# Designing a minibinder for shikimate kinase

The target is shikimate kinase from Eubacteriales.

Target sequence: MKNIVFIGMPAAGKSTIGVILAKTLGFEFIDTDLIIQKQTGKLLQEIIDKDGLDRFCICEERAVMSVEQTENAVIATGGSAVYSRDAMLFLKKSSVIYYLSLPTDELLKRLGNIKTRGIAMRPGESVDEVFAHRKALYEEYADVTVDCFGKTTEQIVAEIMDYHKIIGAKEVRNA

Starting binder sequence: SIARFKALLERYKDEISPDDLKNLQQAVSIVDEGDDDDDDELEEVLRRIFKTIFKRHNIEFLQ

Structure prediction before any mutation:
Amino acid sequence: MKNIVFIGMPAAGKSTIGVILAKTLGFEFIDTDLIIQKQTGKLLQEIIDKDGLDRFCICEERAVMSVEQTENAVIATGGSAVYSRDAMLFLKKSSVIYYLSLPTDELLKRLGNIKTRGIAMRPGESVDEVFAHRKALYEEYADVTVDCFGKTTEQIVAEIMDYHKIIGAKEVRNA
Amino acid sequence: SIARFKALLERYKDEISPDDLKNLQQAVSIVDEGDDDDDDELEEVLRRIFKTIFKRHNIEFLQ
Repeated sequence: MKNIVFIGMPAAGKSTIGVILAKTLGFEFIDTDLIIQKQTGKLLQEIIDKDGLDRFCICEERAVMSVEQTENAVIATGGSAVYSRDAMLFLKKSSVIYYLSLPTDELLKRLGNIKTRGIAMRPGESVDEVFAHRKALYEEYADVTVDCFGKTTEQIVAEIMDYHKIIGAKEVRNA
Repeated sequence: SIARFKALLERYKDEISPDDLKNLQQAVSIVDEGDDDDDDELEEVLRRIFKTIFKRHNIEFLQ
């Protein structure tokens, strides 16, 4: 089956849902944030703080485009991966892209109670402003938008599995 | 039959969220384009998707 790619804001559950889904399907799990750290030898926050958002996005694009798996993988992307058109077009070649969507208020609740960790933001930007900029990009690149609000992790995983059985087939024989 | 799912979409399109509607329309379209008799499994998957979404929107899903 085609790869499953998750896009969406931090705290949307991309890694949590992704690990469970990969285990359930027998797929590989790939976290592009871990690839960035492996390729650079730095924590994400070190890159963001020291080198800034533009440099971080270059590292992120390289990490995403270094993914060689073309089938049977769940790929969790960082919240800023959608800033790279080339990375997103690269992923679309062998993947179905799922936007894990939450209402603004729910995202703010989840983020407002914890320190921002590895969130790629410009200096002085709020989480509200980051989400406002990215929402249109998530919607543009998504093949499927998954509304995660009010659902358990089990419900979200089951929905994605069912959609992917239909949408994620690699070949359909023609009559 | 796929015609039943198309009818359900038309009947309830104003009672489900835009994202759910778009996802259902895409799934129905892909299954509809299949002409393999082994697509009974895909129609069962599609039935599960409809049941889940209709239940979430408080719509009675008749088998």

All structures and outcomes here come from computed predictions rather than measurements.

## Candidate 1: D19Q

The starting binder is the first template, the best design so far on which edits are made. Its D19, in helix 2, rests against T145 in a strand of the target. Is predicted binding impaired by D19Q?

Result: No, it is about the same, and the template stays. Glutamine still touches target T145, suggesting that the negative charge is dispensable in this setting. Among other shifts, binder I30 reaches target K170, while binder R56 loses its salt bridge to target E159.

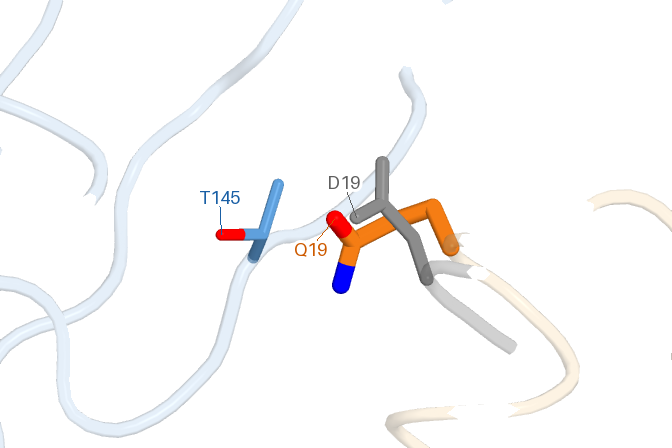
D19Q beside target T145, with the old side chain in gray, the new one in orange and the target in blue. Here and below, any dashes link polar atoms that lie close in one sampled model; only those that persist from model to model count as bonds in the text.

## Candidate 2: D19E

This edit lengthens the binder's aspartate beside target T145 while keeping its charge. Is D19E expected to make the binder stick better?

Result: No, predicted binding is worse, so D19 stays. Glutamate still meets target T145 but also comes near the negative target D147, and repulsion is a plausible cost. Binder Q26 also loses its hydrogen bond to the backbone of target D143.

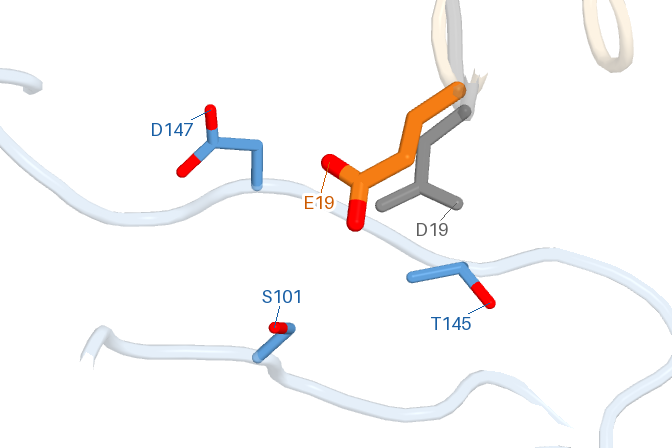
D19E with target S101, T145 and D147.

## Candidate 3: I53P

Binder I53, in helix 3, only grazes target Y163. Is I53P tolerated without loss of predicted affinity?

Result: No, predicted affinity falls sharply, and the edit is dropped. The binder cannot be placed reliably on the target. Proline lacks the backbone hydrogen that a helix needs for its internal bonding, so a distorted helix 3 is a likelier cause than the loss of so faint a contact.

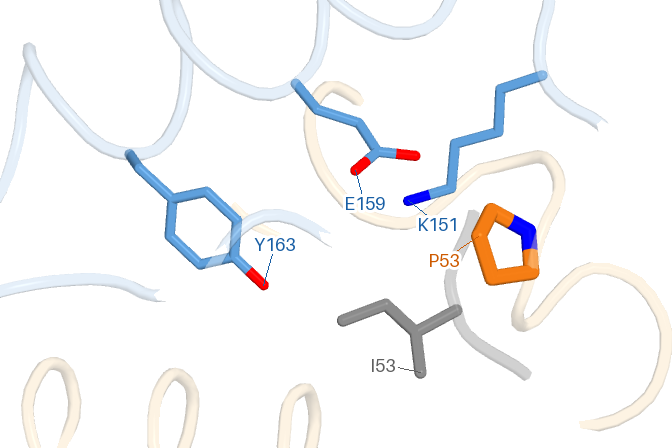
I53P laid onto the template's pose, with target K151, E159 and Y163.

## Candidate 4: L46A

Binder L46, in helix 3, lies against I166 on a target helix. Is modelled binding impaired by L46A?

Result: Yes, severely, and L46 is kept. No dependable bound arrangement emerges. Alanine is much shorter than leucine, so it probably leaves the hydrophobic target I166 less well covered, and it may also loosen the binder's own packing.

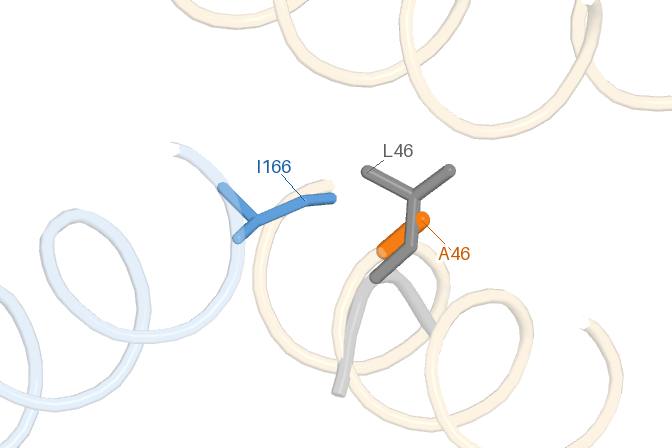
L46A beside target I166.

## Candidate 5: D35L

Binder D35 sits in a loop and has no lasting contact with the target. Does D35L give a better predicted grip?

Result: No, modelled binding stays roughly where it was, and the template is unchanged. Leucine finds no consistent partner either. A hydrophobic side chain presumably offers little where it has no target surface to cover.

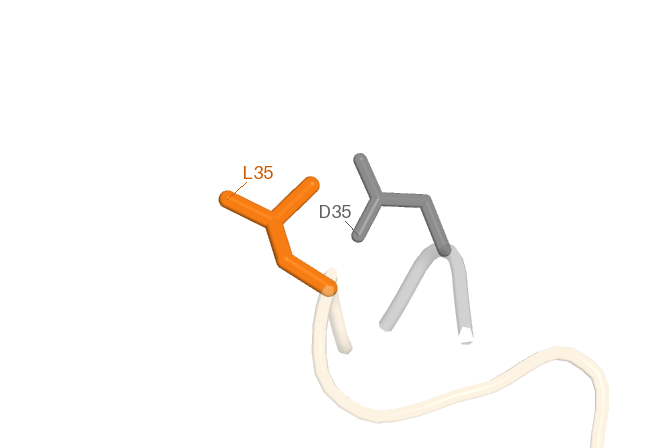
D35L with the template laid onto the candidate's pose, and no target residue near enough to draw.

## Candidate 6: I49M

Binder I49, in helix 3, presses against target D162 and Y163. Is I49M tolerated without loss of computed affinity?

Result: No, computed affinity drops, and I49 stays. Methionine touches the same target residues, and binder I30 and L42 gain packing. However, binder Q26 loses its hydrogen bond to the target D143 backbone, and binder R56 its salt bridge to target E159. The compact, branched isoleucine may seat the helix better than flexible methionine does.

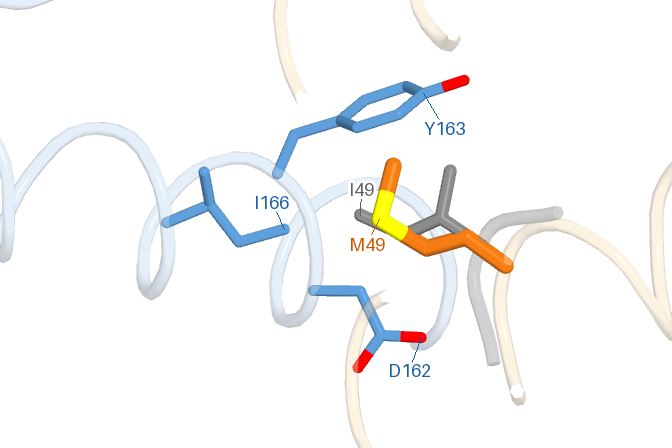
I49M with target D162, Y163 and I166.

## Candidate 7: V45F+R56K

In helix 3, binder V45 touches target D162, K165 and I166. Binder R56 forms a salt bridge with target E159 but also lies against the similarly charged target K151. Is predicted binding impaired by V45F+R56K?

Result: Yes, it is impaired, and the pair is set aside. Binder F45 contacts target D162, Y163 and I166, while binder K56 has no stable partner. The binder shifts, and its N23 loses both a hydrogen bond to the target T145 backbone and contact with target Y163. The bulky ring may force this shift, but the effects of the two edits cannot be separated.

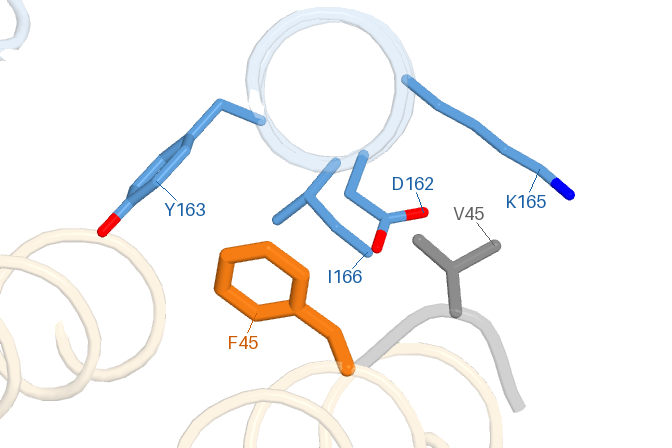
V45F with target D162, Y163, K165 and I166.

## Candidate 8: T52I

Binder T52, in helix 3, leans on target E159. Is T52I expected to make the binder hold on better?

Result: Yes, predicted binding improves, and this candidate becomes the template. I52 itself makes no persistent target contact here. Binder R56 trades its salt bridge with target E159 for a hydrogen bond to the target F149 backbone, and binder D20 comes near the like charge of target E159. These contacts do not clearly explain the gain, though isoleucine generally suits a helix better than threonine.

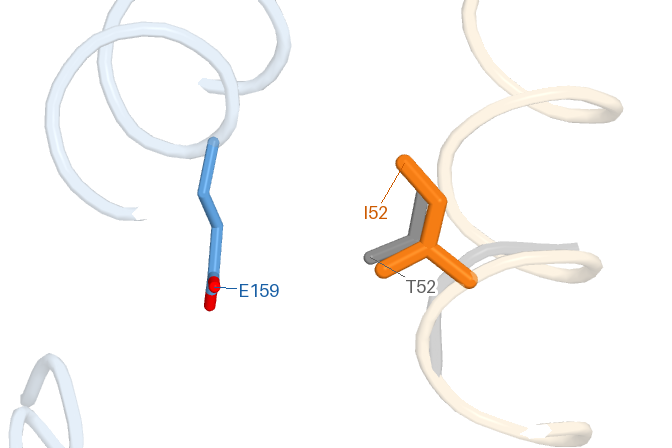
T52I with target E159.

## Candidate 9: N23A+I49F

Binder N23, in helix 2, hydrogen-bonds to the target T145 backbone and touches target Y163. Binder I49 meets target D162 and Y163. Is N23A+I49F tolerated without loss of predicted affinity?

Result: No, the predicted loss is large, and neither edit is kept. The binder has no trustworthy position on the target. Alanine cannot make the side-chain hydrogen bond, and phenylalanine may crowd the target helix. Either edit, or both, could be responsible.

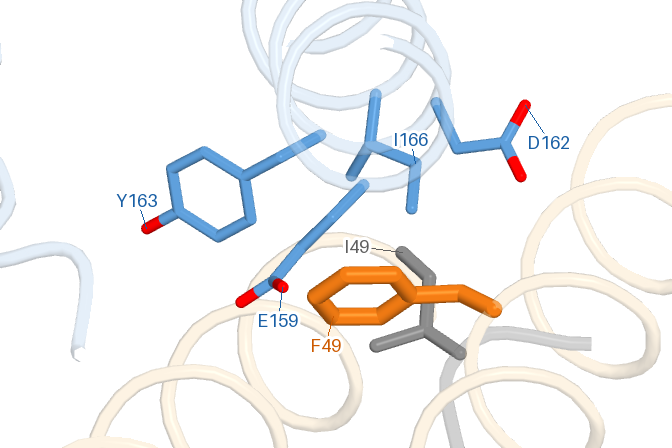
I49F with target E159, D162, Y163 and I166.

## Candidate 10: D19Q

In the template carrying T52I, binder D19 still rests on target T145. Is modelled binding impaired by D19Q in this setting?

Result: Yes, greatly, so D19 remains. Glutamine keeps the contact with target T145 and adds a hydrogen bond to it, while binder A27 parts from target I166 and binder R56 stops packing against target K151. These changes hardly account for so large a drop. The same edit is neutral in candidate 1, so its effect seems to depend on the rest of the binder.

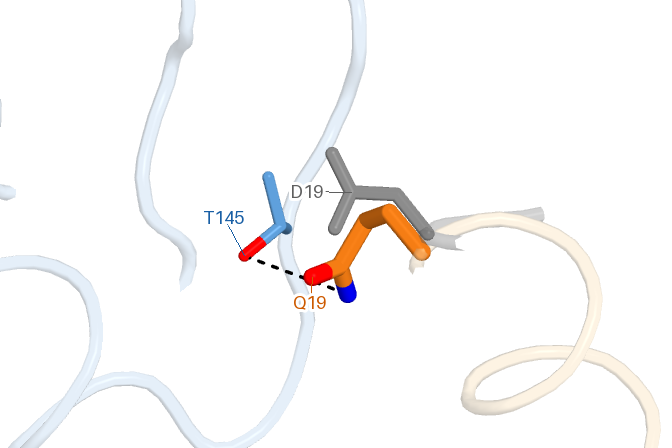
D19Q beside target T145.

## Candidate 11: R48Y

Binder R48, in helix 3, forms a salt bridge with target D162, close to the positive target K165. Does R48Y make the binder stick better in the prediction?

Result: No, predicted binding is far worse, and R48 is retained. The binder adopts a different pose, with Y48 against target V19 and F29. Tyrosine cannot replace the salt bridge, which probably helps hold helix 3 at its original site.

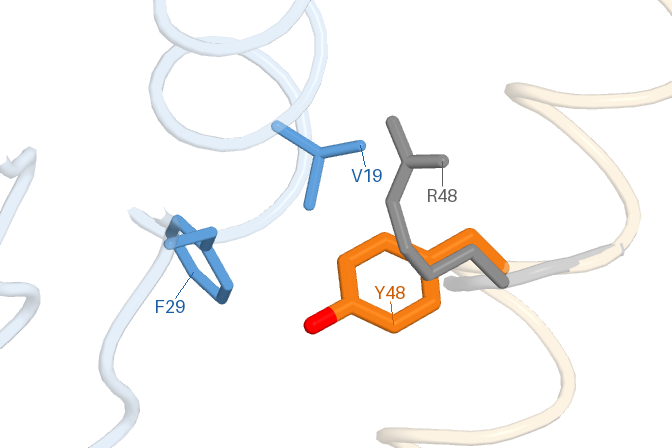
R48Y with target V19 and F29, the template laid onto the candidate's pose.

## Candidate 12: Q26L

Binder Q26, in helix 2, hydrogen-bonds to the target D143 backbone and touches target I167. Is Q26L tolerated without loss of modelled affinity?

Result: Yes, and modelled affinity even improves, so Q26L joins T52I in the template. Leucine gives up the hydrogen bond but stays against target I167, and binder L42 now reaches target I166. A nonpolar side chain plausibly suits this hydrophobic patch, and leucine is also a good helix former.

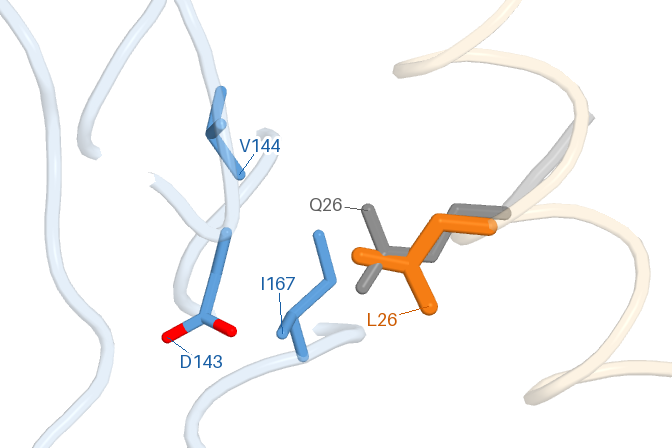
Q26L with target D143, V144 and I167.

## Candidate 13: V31E

Binder V31, in helix 2, is among the residues surrounding target I166. Is predicted binding impaired by V31E?

Result: Yes, heavily, and V31 stays. The binder takes up another pose, in which E31 has no regular contact with the target. Burying a charge against an isoleucine is costly, which likely disfavors the original arrangement.

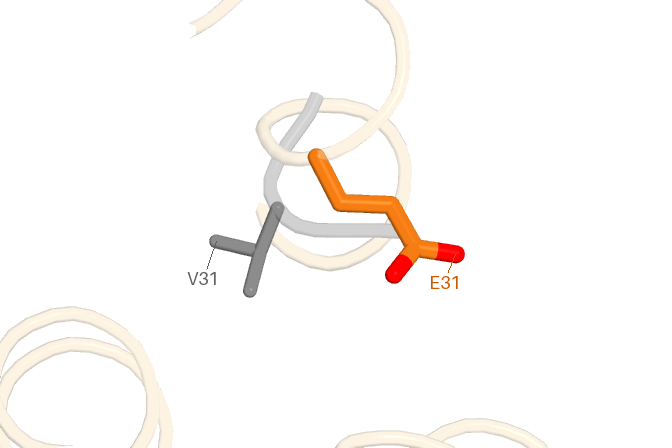
V31E with the template laid onto the candidate's pose, and no target residue within drawing range.

## Candidate 14: D19L

This edit swaps binder D19, next to target T145, for a nonpolar residue of similar shape. Is D19L expected to tighten binding?

Result: No, predicted binding is much worse, and the edit is discarded. Leucine touches target T145 and D147, so lost packing is not the explanation. No replacement tried here improves on aspartate, perhaps because a short polar side chain suits this spot, although the starting binder does tolerate glutamine.

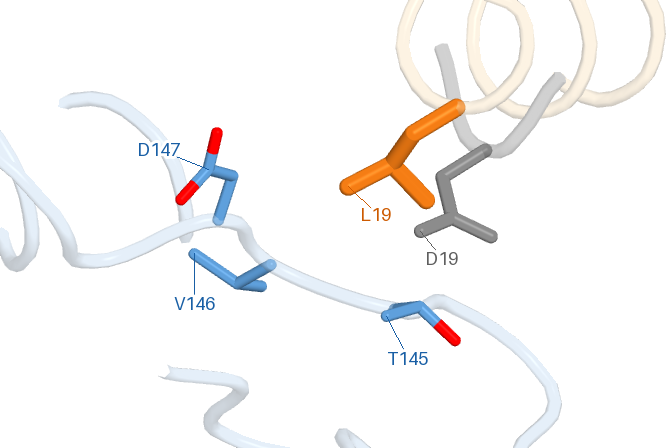
D19L with target T145, V146 and D147.

## Candidate 15: V45S+R56K

Binder V45 sits against target D162, K165 and I166, and binder R56 lies against the like-charged target K151. Is V45S+R56K tolerated without loss of predicted affinity?

Result: Yes, and predicted affinity rises, so both edits enter the template. Binder S45 hydrogen-bonds to target D162 and still touches target I166, while binder K56 forms a salt bridge with target D147. Binder K22 gains a hydrogen bond to the target A142 backbone, and binder N23 gains one to target Y163. Meanwhile, binder L26 leaves target I167, and binder D19 nears the negative target E139.

Better polar pairing probably contributes. R56K also appears in candidate 7, which hints that a small residue at 45 fits better than a large one, but the templates differ and neither edit is tested alone.

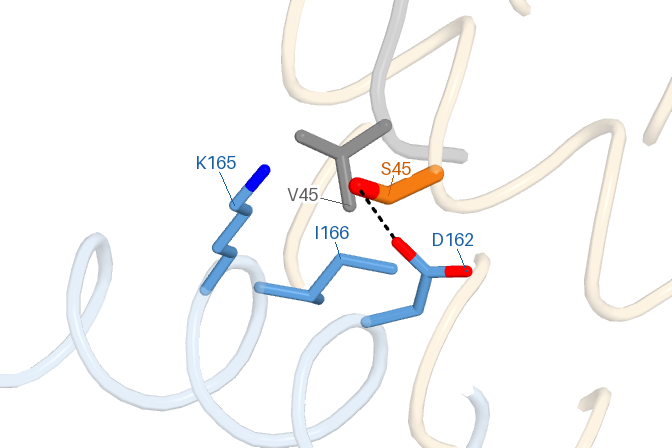
V45S with target D162, K165 and I166.

## Candidate 16: K51R

Binder K51, in helix 3, makes no sustained contact with the target. Is computed binding impaired by K51R?

Result: No, it is preserved at about the same level, and the template keeps K51. Arginine does not engage the target either, so exchanging one positive side chain for another presumably matters little here.

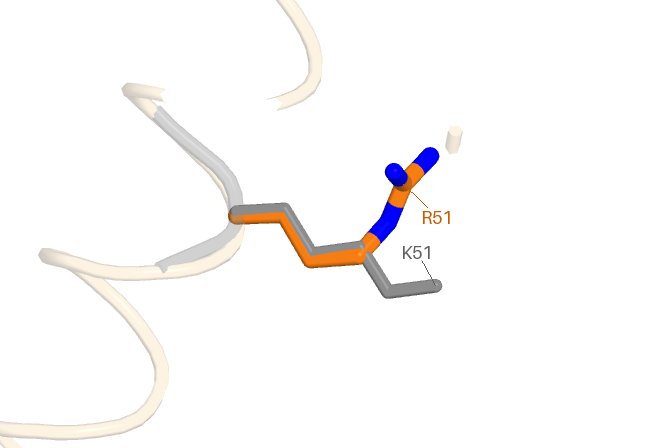
K51R, with no target residue close enough to show.

## Candidate 17: N23A+I30E

Binder N23 touches target V144 and Y163, and hydrogen-bonds to that tyrosine and the target T145 backbone. Binder I30, also in helix 2, covers target I166, I167 and K170, and its backbone hydrogen-bonds to target R173. Does N23A+I30E improve the predicted hold?

Result: No, predicted binding is worse, and the template stands. Binder A23 still touches target V144 and Y163, and binder E30 still touches target I166 and I167, but the hydrogen bonds at both positions disappear. Binder L42 also loses contact with target A169. The missing bonds and a charge on a hydrophobic patch are both plausible causes, and their shares are unknown.

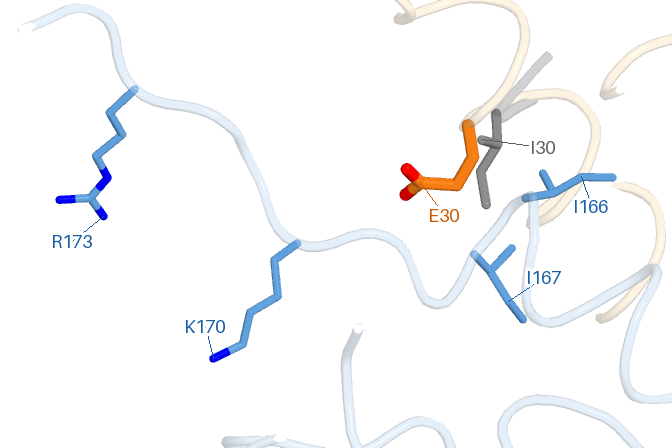
I30E with target I166, I167, K170 and R173.

## The best design

Candidate 15 is the best overall, carrying Q26L+V45S+T52I+R56K. Its predicted binding is far better than the starting binder's, and its interface is modelled with confidence.

Final binder sequence: SIARFKALLERYKDEISPDDLKNLQLAVSIVDEGDDDDDDELEESLRRIFKIIFKKHNIEFLQ

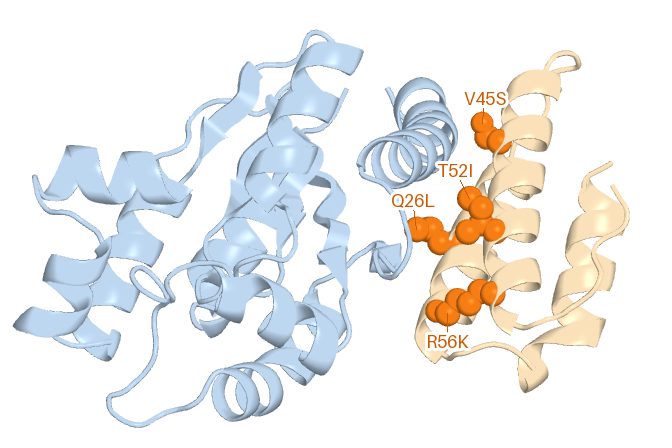
The whole final complex, with the target in pale blue, the binder in pale orange and the side chains that differ from the start as orange spheres.

## What does this target want from a binder?

The predictions favor a hydrophobic cradle around target I166, supplied by binder A27, I30, V31, L42 and L46, with binder I49 against target D162 and Y163. They also favor leucine at binder position 26 and isoleucine at 52, though direct contacts explain these less well. In the final complex, I52 touches target E159, while L26 has no steady partner.

Around that cradle, the favored side chains are polar and matched to their neighbors. Binder N23 hydrogen-bonds to target T145 and Y163, and a small S45 and a positive R48 on the binder both engage target D162. Salt bridges also link binder E41 to target K165 and binder K56 to target D147. The support for S45 and K56 applies to them as a pair, and aspartate remains the safest choice tried at binder position 19.

In the binder, the predictions argue against proline at 53, alanine at 46, methionine at 49, a negative charge at 31 and tyrosine in place of R48. Phenylalanine at 45 or 49, alanine at 23 and glutamate at 30 are suspect too, though each appears only in paired edits. The edits at 35 and 51, which lack steady target contacts, leave predicted binding about the same.